The target is Odorant-binding protein 56g-1 from Drosophilinae, and the binder is a minibinder of 65 residues.

Target sequence: MKATLALTLLLSYLTAFLVTGDAPDIGKVTTACLNENGVSAQDFADLKSGATKPEDVKDNVKCATQCMLVKLGFMDAQGNVLTDSIKSKFASSPMASAVNTALATCGGVKGANPCDTAFQIMACLQKNSQAIASMMHS

Starting binder sequence: MTPREMGRELIREAAEKGDRDSYEAVGFYLVLMLNSPAMSMEEYEELFEAVEETIEREEEKKRRQ

Modelled complex:
């Protein structure tokens, strides 16, 4: 059975009607940031498939990425990554060492603007996090 | 451990601890993987649904109290 991003967003919306409490609204943040920046599920599918190369990613996708990081408390509006906040969320996780190493490598990366900075930091972390995760399989 | 397997482990840990920080770590991981070609759209949607189901179960438990 194959679920689409549209179905996933609908399920998140329905969950929001039924759920109250202390857990973060990951679905609401994702939906809001995609809507605010005019980003579709196809934009991410194209990036994941390789149909869109990183250098061809549009500004709205980059800004949606920053929007999510800001709303979750991992980046400020000026494009500064909040490394201590990220580290604290992973402190008791088996990924803690991998996250700390990746942030040391990638946390100072700057782009042309806050949206581009967000995108470039995520791309750097993806590259470094994947390599570190592979070593953790030992 | 594949990116999918790591995501499921983070979700399982968040459910075990039941705290906001652990769920926020899952949120960061999902943003990280959303733009990544290392995780298929199908795998991403699986993880997104899994964390939403986990959150729903946690909120249901609180309503019973």
């Amino acid at each position: 059975m194959k679920a689409t991003l549209a179905l996933t967003l609908l399920l998140s919306y329905l969950t929001a009607f039924l759920v109250t409490g202390d857990a973060p609204d990951i679905g609401k943040v994702t939906t809001a940031c995609l809507n605010e920046n005019g980003v579709s599920a196809q934009d991410f599918a194209d990036l994941k498939s390789g149909a869109t190369k990183p250098e061809d990613v549009k500004d709205n996708v980059k800004c949606a990425t920053q929007c999510m990081l800001v709303k979750l408390g991992f980046m400020d509006a000026q494009g500064n990554v909040l490394t201590d906040s990220i580290k604290s969320k992973f402190a008791s996780s088996p990924m803690a060492s991998a996250v700390n190493t990746a942030l040391a490598t990638c946390g100072g990366v700057k782009g042309a603007n806050p949206c581009d900075t967000a995108f470039q930091i995520m791309a750097c972390l993806q590259k470094n996090s994947q390599a570190i995760a592979s070593m953790m399989h030992s | 451990m594949t990116p999918r397997e790591m995501g499921r482990e983070l979700i399982r840990e968040a459910a075990e601890k039941g705290d906001r920080d652990s769920y926020e770590a899952v949120g960061f991981y999902l943003v990280l993987m959303l733009n990544s070609p290392a995780m298929s759209m199908e795998e991403y949607e699986e993880l997104f649904e899994a964390v939403e189901e986990t959150i729903e179960r946690e909120e249901e438990k609180k309503r019973r109290q």

Every structure and every binding outcome below is a computed estimate, not a measurement, and would need experiments to confirm it.

### p.Phe28Glu/p.Leu32His/p.Glu45Asp

The starting design is the first working design. What happens if two hydrophobic residues on its second helix become polar, Phe28 to glutamate and Leu32 to histidine, while Glu45 on helix 3 is shortened to aspartate?

Computed binding goes far down, and the working design stays as it was. Phe28 sits among the target's Leu69, Phe74, Ile86, Phe90, Met122 and Leu125, and Leu32 lies against Met122, Leu125 and Gln126. Glu45 has no lasting contact. The variant's placement is too uncertain to read new contacts from. A likely reason is that a charge at 28 suits such greasy surroundings badly, though the three replacements are not separated.

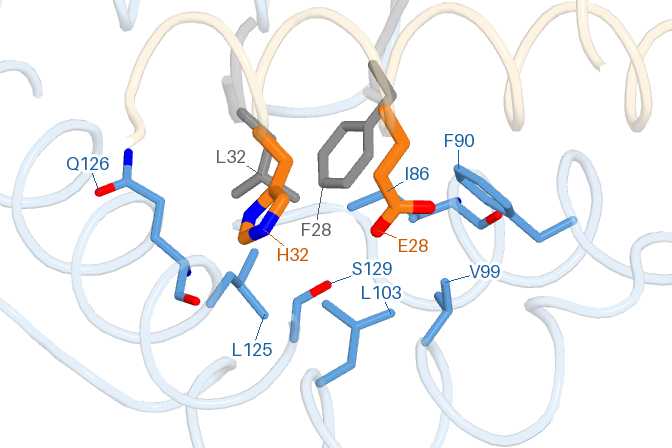
Close-up of p.Phe28Glu/p.Leu32His, with the variant laid onto the earlier design's pose: old side chains gray, new ones orange, and the target's Ile86, Phe90, Val99, Leu103, Leu125, Gln126 and Ser129 blue. These views use one predicted model apiece and draw its polar contacts as dashes; some don't hold up in repeat predictions, and the text doesn't count them.

### p.Met6Glu

Met6 is on the first helix. Can a negatively charged glutamate take its place?

This variant is a poorer predicted binder, so the replacement is dropped. Met6 rests on the target's Met95; Glu6 makes only faint contact with Met95, Ala133 and Met136. Elsewhere, the binder's Asn35 trades a hydrogen bond with the target's Thr65 for one with Gln126, and Val51 leaves Ile26. The simplest inference is that a charged side chain gains little from nonpolar neighbors.

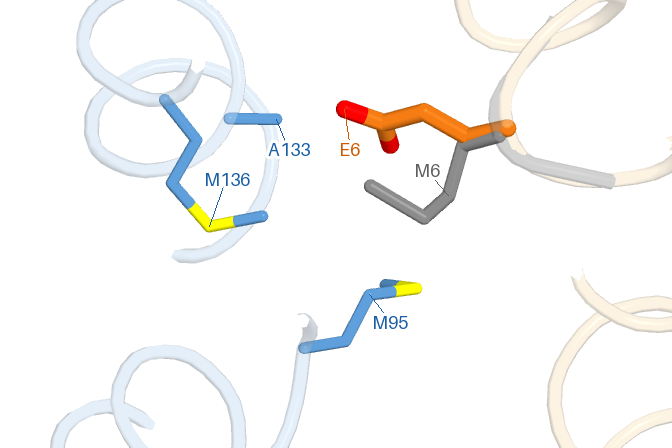
Close-up of p.Met6Glu, with the target's Met95, Ala133 and Met136.

### p.Pro3Leu/p.Asn35Ser

Here proline 3, at the start of helix 1, becomes leucine, and Asn35, in the loop after helix 2, becomes the smaller serine. Does the pair help or hurt?

Computed binding goes up, and both replacements are carried forward. Pro3 has no lasting contact, whereas Leu3 lies against the target's Ser129 and Gln130. Asn35 touches Phe44, Leu47 and Phe119 and bonds to Thr65; Ser35 keeps only Phe44 and bonds to Gln126 instead. The binder's Met1 and Met6 both gain contact with Ala133. Leucine's new contact may contribute, but the pair was tried together, so neither replacement can claim the gain.

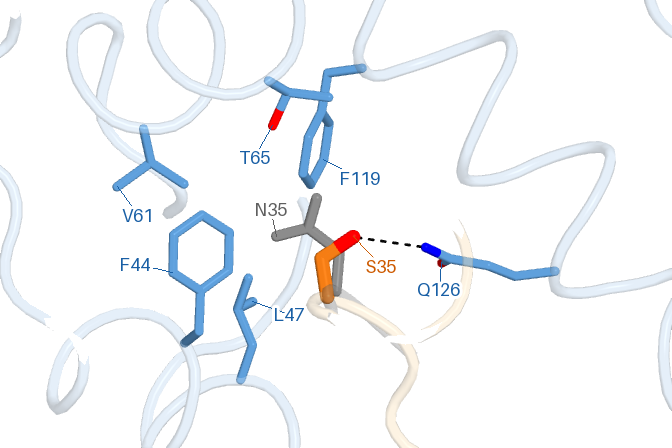
Close-up of p.Asn35Ser, with the target's Phe44, Leu47, Val61, Thr65, Phe119 and Gln126.

### p.Glu24Ile

On helix 2, would isoleucine serve better than the charged Glu24?

It is a poorer predicted binder, and glutamate stays. Glu24 forms a salt bridge with the target's Lys89 and also touches Pro24. Ile24 still lies against Lys89 and reaches Phe74, but it has no charge to offer. Losing that charge pairing probably costs more than the extra hydrophobic contact returns.

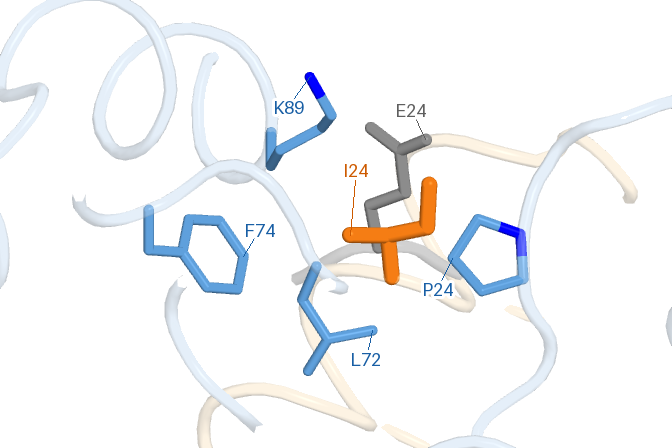
Close-up of p.Glu24Ile, with the target's Pro24, Leu72, Phe74 and Lys89.

### p.Leu10Phe/p.Leu34Met

What if two leucines are exchanged for other hydrophobic residues, Leu10 on helix 1 for phenylalanine and Leu34 at the end of helix 2 for methionine?

Computed binding goes down, and both leucines remain. Phe10 touches the same target residues as Leu10 did, Phe90 and Met95. Met34 likewise keeps Phe44 and Met68, but the hydrogen bond from the backbone of residue 34 to the target's Lys48 disappears. That loss may matter, yet the trial cannot say which replacement does the harm.

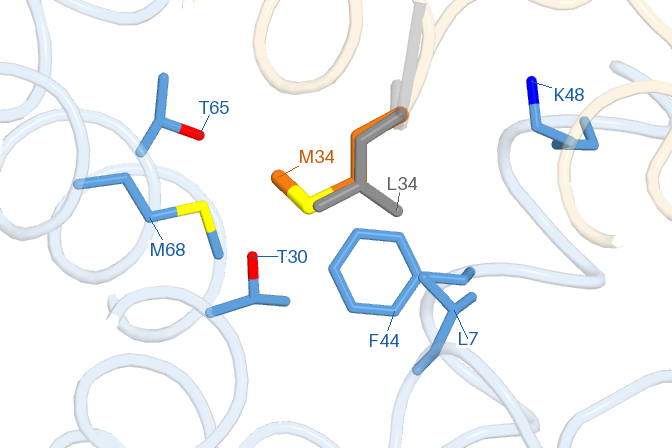
Close-up of p.Leu34Met, with the target's Leu7, Thr30, Phe44, Lys48, Thr65 and Met68.

### p.Ser35Lys

Position 35 now holds serine. Would a long, positively charged lysine do as well in this loop?

The variant is a far poorer predicted binder, and serine is kept. Ser35 sits on the target's Phe44 and bonds to Gln126. With lysine the model finds no placement it can stand behind, so the new contacts are unknown. Bulk and charge together probably fit poorly where a small polar side chain had been.

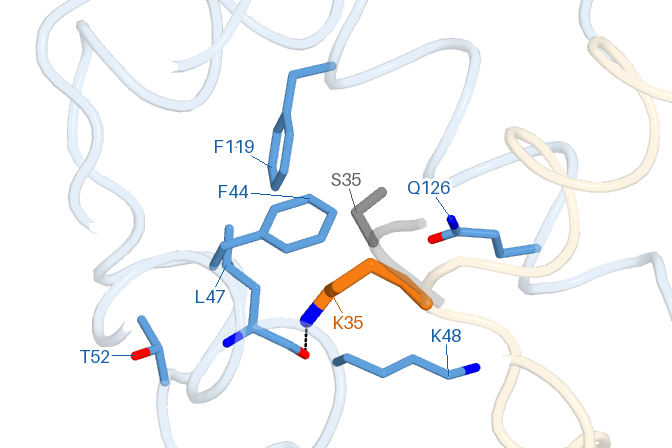
Close-up of p.Ser35Lys, with the target's Phe44, Leu47, Lys48, Thr52, Phe119 and Gln126.

### p.Leu30Ile

Leucine and isoleucine contain the same atoms, arranged differently. Does the exchange matter at position 30 on helix 2?

It does: computed binding goes far down, and Leu30 stays. Leu30 touches the target's Ile26, while the variant has no dependable placement to compare. Polarity and size are essentially unchanged, so the contacts do not explain so large a drop.

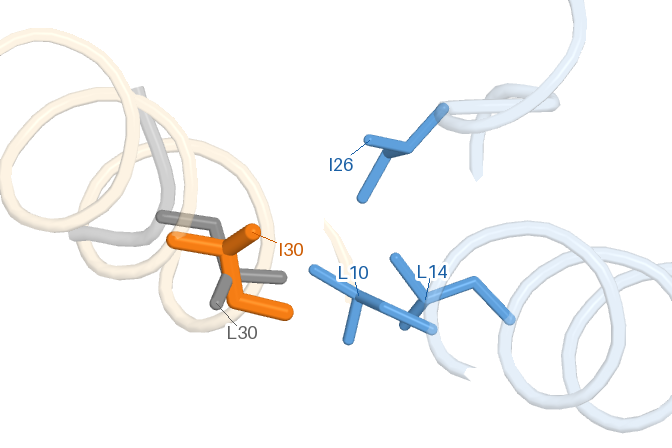
Close-up of p.Leu30Ile, with the target's Leu10, Leu14 and Ile26.

### p.Met1Ala

Met1 opens the chain in a flexible stretch. What becomes of binding if its long side chain is cut back to alanine's?

Computed binding goes up, and Ala1 joins the working design. Met1 lies against the target's Ala133, Met136 and Ser138. Ala1 gives up the Ser138 contact but keeps the backbone-to-backbone hydrogen bond with Ala133. A smaller contact surface does not by itself account for the gain; what the contacts do show is that the methionine side chain is dispensable here.

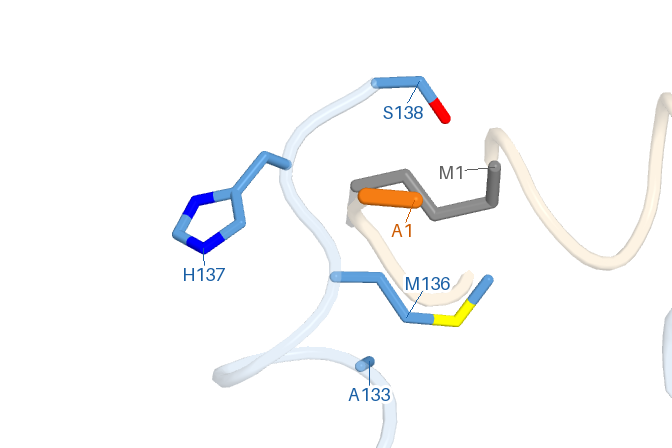
Close-up of p.Met1Ala, with the target's Ala133, Met136, His137 and Ser138.

### p.Phe28Tyr/p.Leu30Ala

Suppose Phe28 keeps its ring but gains a hydroxyl as tyrosine, while Leu30 shrinks to alanine. Is this gentler treatment of helix 2 tolerated?

No, the result is a far poorer predicted binder, and the working design is unchanged. Phe28 is surrounded by the target's hydrophobic residues, and Leu30 touches Ile26. No reliable placement emerges for the variant. Tyrosine's added polarity or alanine's lost bulk could each be at fault, and the trial does not separate them.

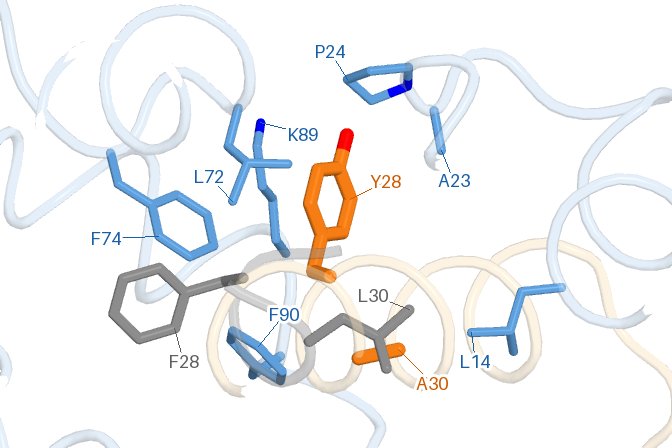
Close-up of p.Phe28Tyr/p.Leu30Ala, with the target's Leu14, Ala23, Pro24, Leu72, Phe74, Lys89 and Phe90.

### p.Ile11Met/p.Ser35Asn/p.Glu52Gln

Asparagine returns to position 35, accompanied by Ile11 to methionine on helix 1 and Glu52 to glutamine on helix 3. Does the working design gain from the three?

Computed binding goes down, and none is kept. Asn35 again bonds to the target's Thr65 and now touches Met122, but it loses Phe44 and Gln126. Positions 11 and 52 contribute little contact before or after. Hydrogen bonds made elsewhere by Ala1, Glu13 and the backbone of Leu32 also vanish. The result is consistent with serine suiting position 35 better, though two other replacements cloud the comparison.

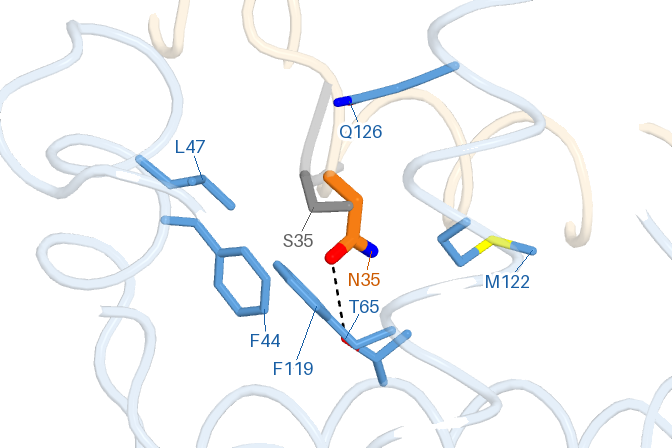
Close-up of p.Ser35Asn, with the target's Phe44, Leu47, Thr65, Phe119, Met122 and Gln126.

### p.Glu13Ala/p.Ala25Asp

What if a charge is removed from helix 1, Glu13 to alanine, and another is added to helix 2, Ala25 to aspartate?

This is a far poorer predicted binder, and both original residues stay. Glu13 bonds to the target's Ser93 and touches Pro94; Ala25 rests on Lys89 and Phe90. The variant has no trustworthy placement. Putting a charge beside Phe90 may be unfavorable, but the loss of Glu13 is an equally open explanation.

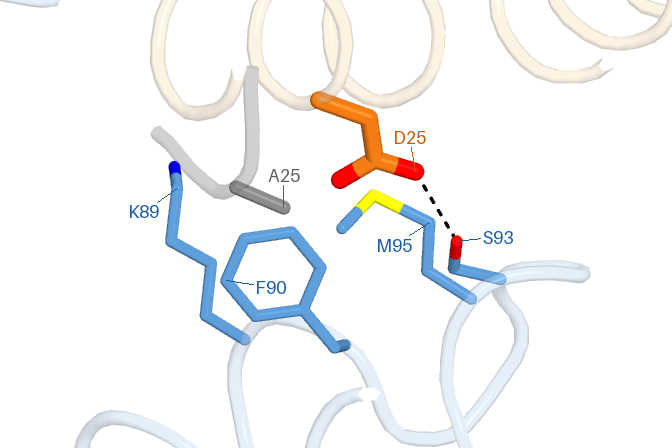
Close-up of p.Ala25Asp, with the target's Lys89, Phe90, Ser93 and Met95.

### p.Glu5Thr/p.Gly27Ala/p.Ala38Leu

Three positions change at once: Glu5 on helix 1 to threonine, Gly27 on helix 2 to alanine, and Ala38 in the loop to leucine. Which way does binding move?

Computed binding goes up, and all three are carried forward. Gly27 only grazes the target's Ile26 and Leu72, while Ala27 makes firm contact with both. Leu38 stays on Gln130, and position 5 loses a marginal contact. Arg20 gains a hydrogen bond to the backbone of Gly21. Alanine's added methyl group plausibly helps, but the credit belongs to the set.

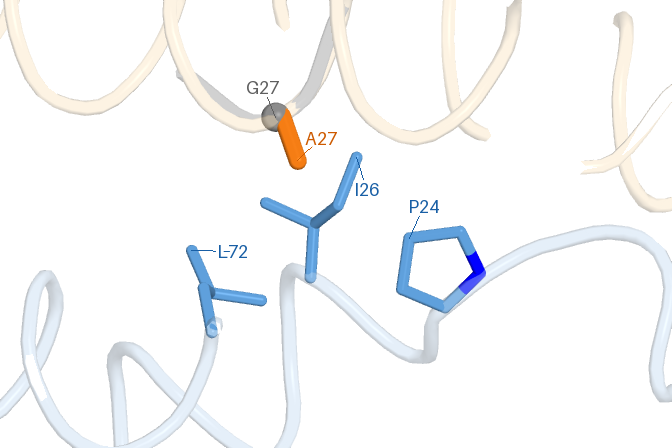
Close-up of p.Gly27Ala, with the target's Pro24, Ile26 and Leu72.

### p.Leu38Phe/p.Glu59Leu

Can the surface be made more hydrophobic still, with Leu38 becoming phenylalanine and Glu59, on helix 3, becoming leucine?

Computed binding goes far down, and both replacements are discarded. Phe38 moves from the target's Gln130 to Lys127, and Leu59 gains contact with Phe17. The whole binder shifts, however, and hydrogen bonds made by Ala1, Lys17 and Arg20 are lost. Those losses may outweigh the new contacts, whichever replacement causes the shift.

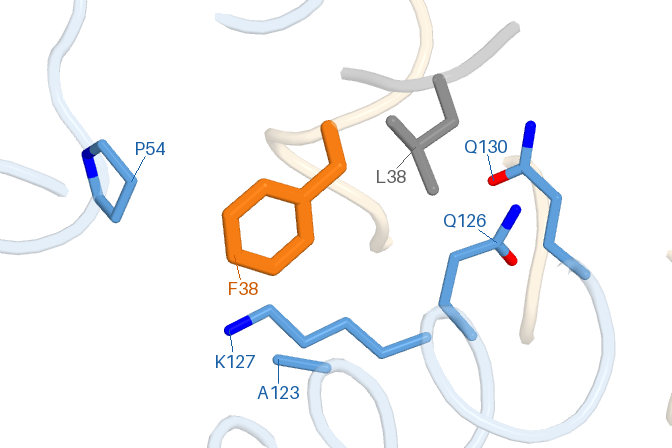
Close-up of p.Leu38Phe, with the target's Pro54, Ala123, Gln126, Lys127 and Gln130.

### p.Met6Arg/p.Leu32Ala

Glutamate has already been tried at position 6. How does a positive charge, arginine, fare there when Leu32 is also trimmed to alanine?

The variant is a poorer predicted binder, and the working design stands. Arg6 touches the target's Met95 only weakly and loses Ala133. Ala32 keeps its backbone hydrogen bond to Gln126 but no longer covers Met122 and Leu125. Less hydrophobic contact at both places is the probable reason, in unknown shares.

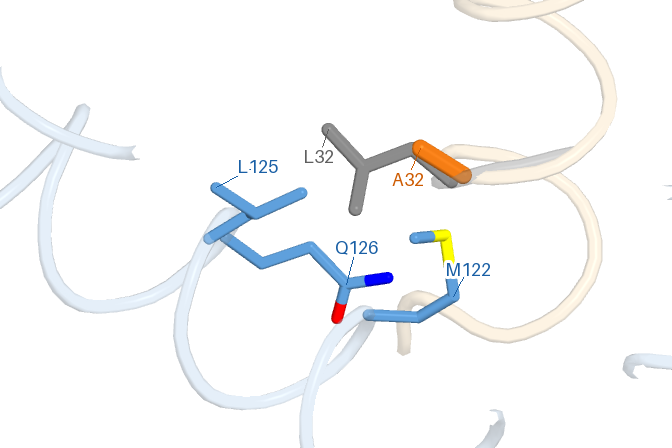
Close-up of p.Leu32Ala, with the target's Met122, Leu125 and Gln126.

### p.Ser35Leu

Lysine at position 35 was both large and charged. Is an uncharged but bulky leucine acceptable?

It is a far poorer predicted binder, and Ser35 remains. Serine's contact with the target's Phe44 and its bond to Gln126 have no readable counterpart, because the variant's placement is unsettled. Since leucine carries no charge, size or lost polarity seems the likelier problem.

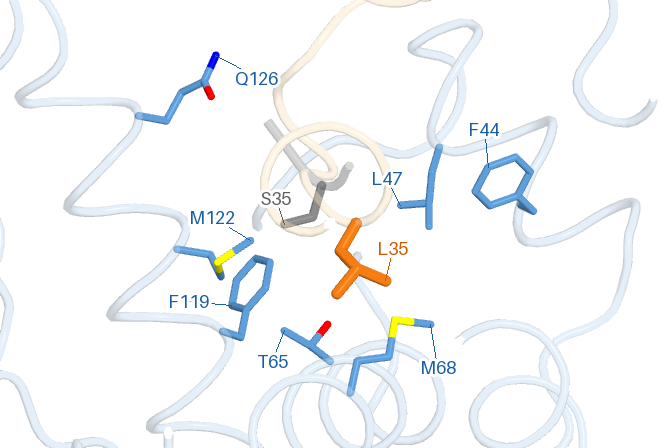
Close-up of p.Ser35Leu, with the target's Phe44, Leu47, Thr65, Met68, Phe119, Met122 and Gln126.

### p.Ser36Ala

Next door, Ser36 loses only its hydroxyl. Is that enough to matter?

Computed binding goes far down, and serine stays. Yet Ala36 keeps both of the residue's interactions, the backbone hydrogen bond to the target's Lys48 and the contact with Gln126. The binder shifts overall, and Ala1, Arg20 and Leu30 lose interactions. The local contacts do not reveal why so small a replacement has so large an effect.

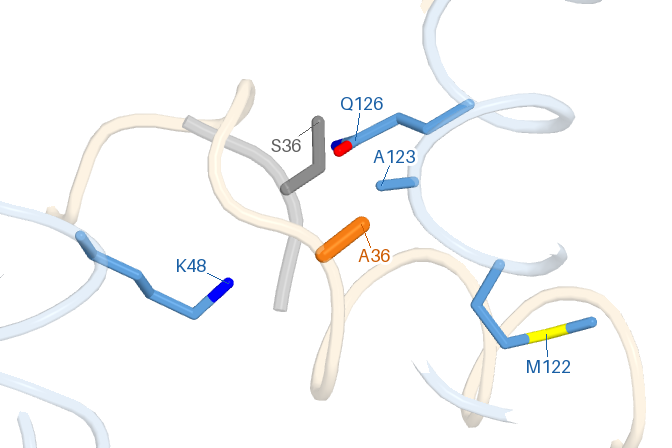
Close-up of p.Ser36Ala, with the target's Lys48, Met122, Ala123 and Gln126.

### p.Thr2Asp/p.Glu13Asp/p.Ala27Ile

If alanine is accepted at position 27, might isoleucine be too, alongside aspartate at positions 2 and 13?

The result is a far poorer predicted binder, and nothing is carried forward. Asp2 and Asp13 touch the same target residues as before, Ala133 and Pro94. Ile27 leaves Ile26 and Leu72 for Phe74, while Arg20 loses its bond to Gly21 and Glu24 its contact with Pro24. The larger side chain may be too big for this spot, though three replacements arrive together.

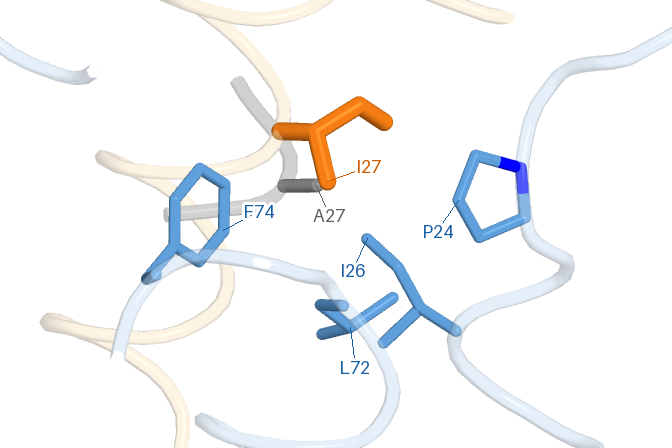
Close-up of p.Ala27Ile, with the target's Pro24, Ile26, Leu72 and Phe74.

### p.Ala27Met/p.Tyr44Phe

Would a longer, unbranched methionine fit at position 27, with Tyr44 on helix 3 losing its hydroxyl to become phenylalanine?

Computed binding goes far down, and both residues revert. Ala27 touches the target's Ile26 and Leu72, and Tyr44 touches Lys48; the variant offers no firm placement to set against them. Excess size at position 27 is again a reasonable suspicion, but Tyr44 is not cleared.

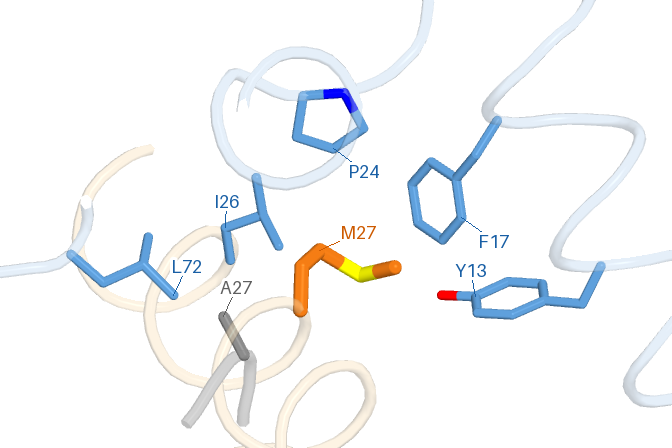
Close-up of p.Ala27Met, with the target's Tyr13, Phe17, Pro24, Ile26 and Leu72.

### p.Lys17Tyr

Lys17 ends the first helix. Can an aromatic tyrosine replace its flexible, charged chain?

The variant is a far poorer predicted binder, and lysine is kept. Lys17 hydrogen-bonds to the target's Ser92, both to its side chain and to its backbone. Tyrosine leaves the model without a dependable placement. The stiffer, bulkier ring probably cannot stand in for lysine's bonds.

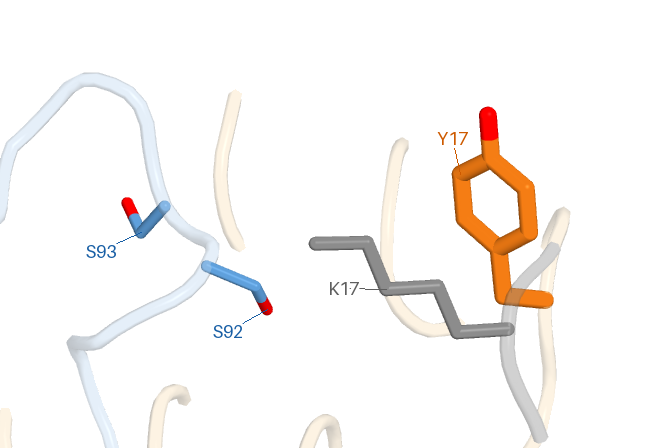
Close-up of p.Lys17Tyr, with the variant laid onto the earlier design's pose and the target's Ser92 and Ser93 shown.

### The resulting design

The overall best is the working design formed by p.Glu5Thr/p.Gly27Ala/p.Ala38Leu on top of p.Met1Ala and p.Pro3Leu/p.Asn35Ser. It is a far better predicted binder than the starting design.

Final binder sequence: ATLRTMGRELIREAAEKGDRDSYEAVAFYLVLMLSSPLMSMEEYEELFEAVEETIEREEEKKRRQ

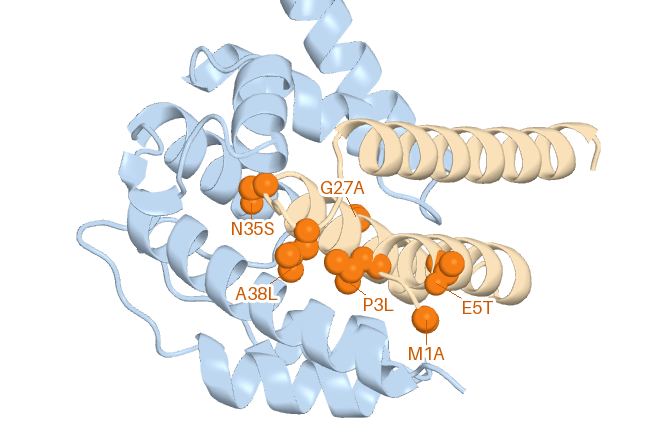
The whole final complex, target pale blue and binder pale orange, with the side chains that differ from the start as orange spheres.

### What this target wants from a binder

The predictions favor a hydrophobic second helix at the center of the interface. Phe28 fills a greasy site between the target's Leu69, Phe74, Ile86, Phe90, Met122 and Leu125, and Leu32 covers part of the same surface. Polar or smaller replacements at these positions always accompany a loss, though never alone. Leu30 is best left as leucine, since even isoleucine fails by itself. Position 27 appears to want something small: alanine is part of a gain, while isoleucine and methionine belong to losing sets.

Around that core, specific polar partners matter. Glu24 should keep its negative charge for the target's Lys89, and Lys17 its bonds to Ser92. In the loop, position 35 favors a small polar serine over lysine or leucine, with asparagine less clearly inferior; Ser36 should stay, for reasons the contacts leave open. On helix 1, position 6 favors uncharged methionine near Met95 and Ala133, while the first residue needs no large side chain.

What to avoid, then, is charge against the target's hydrophobic patches, bulk at positions 27 and 35, and the assumption that added hydrophobic contact always improves predicted binding.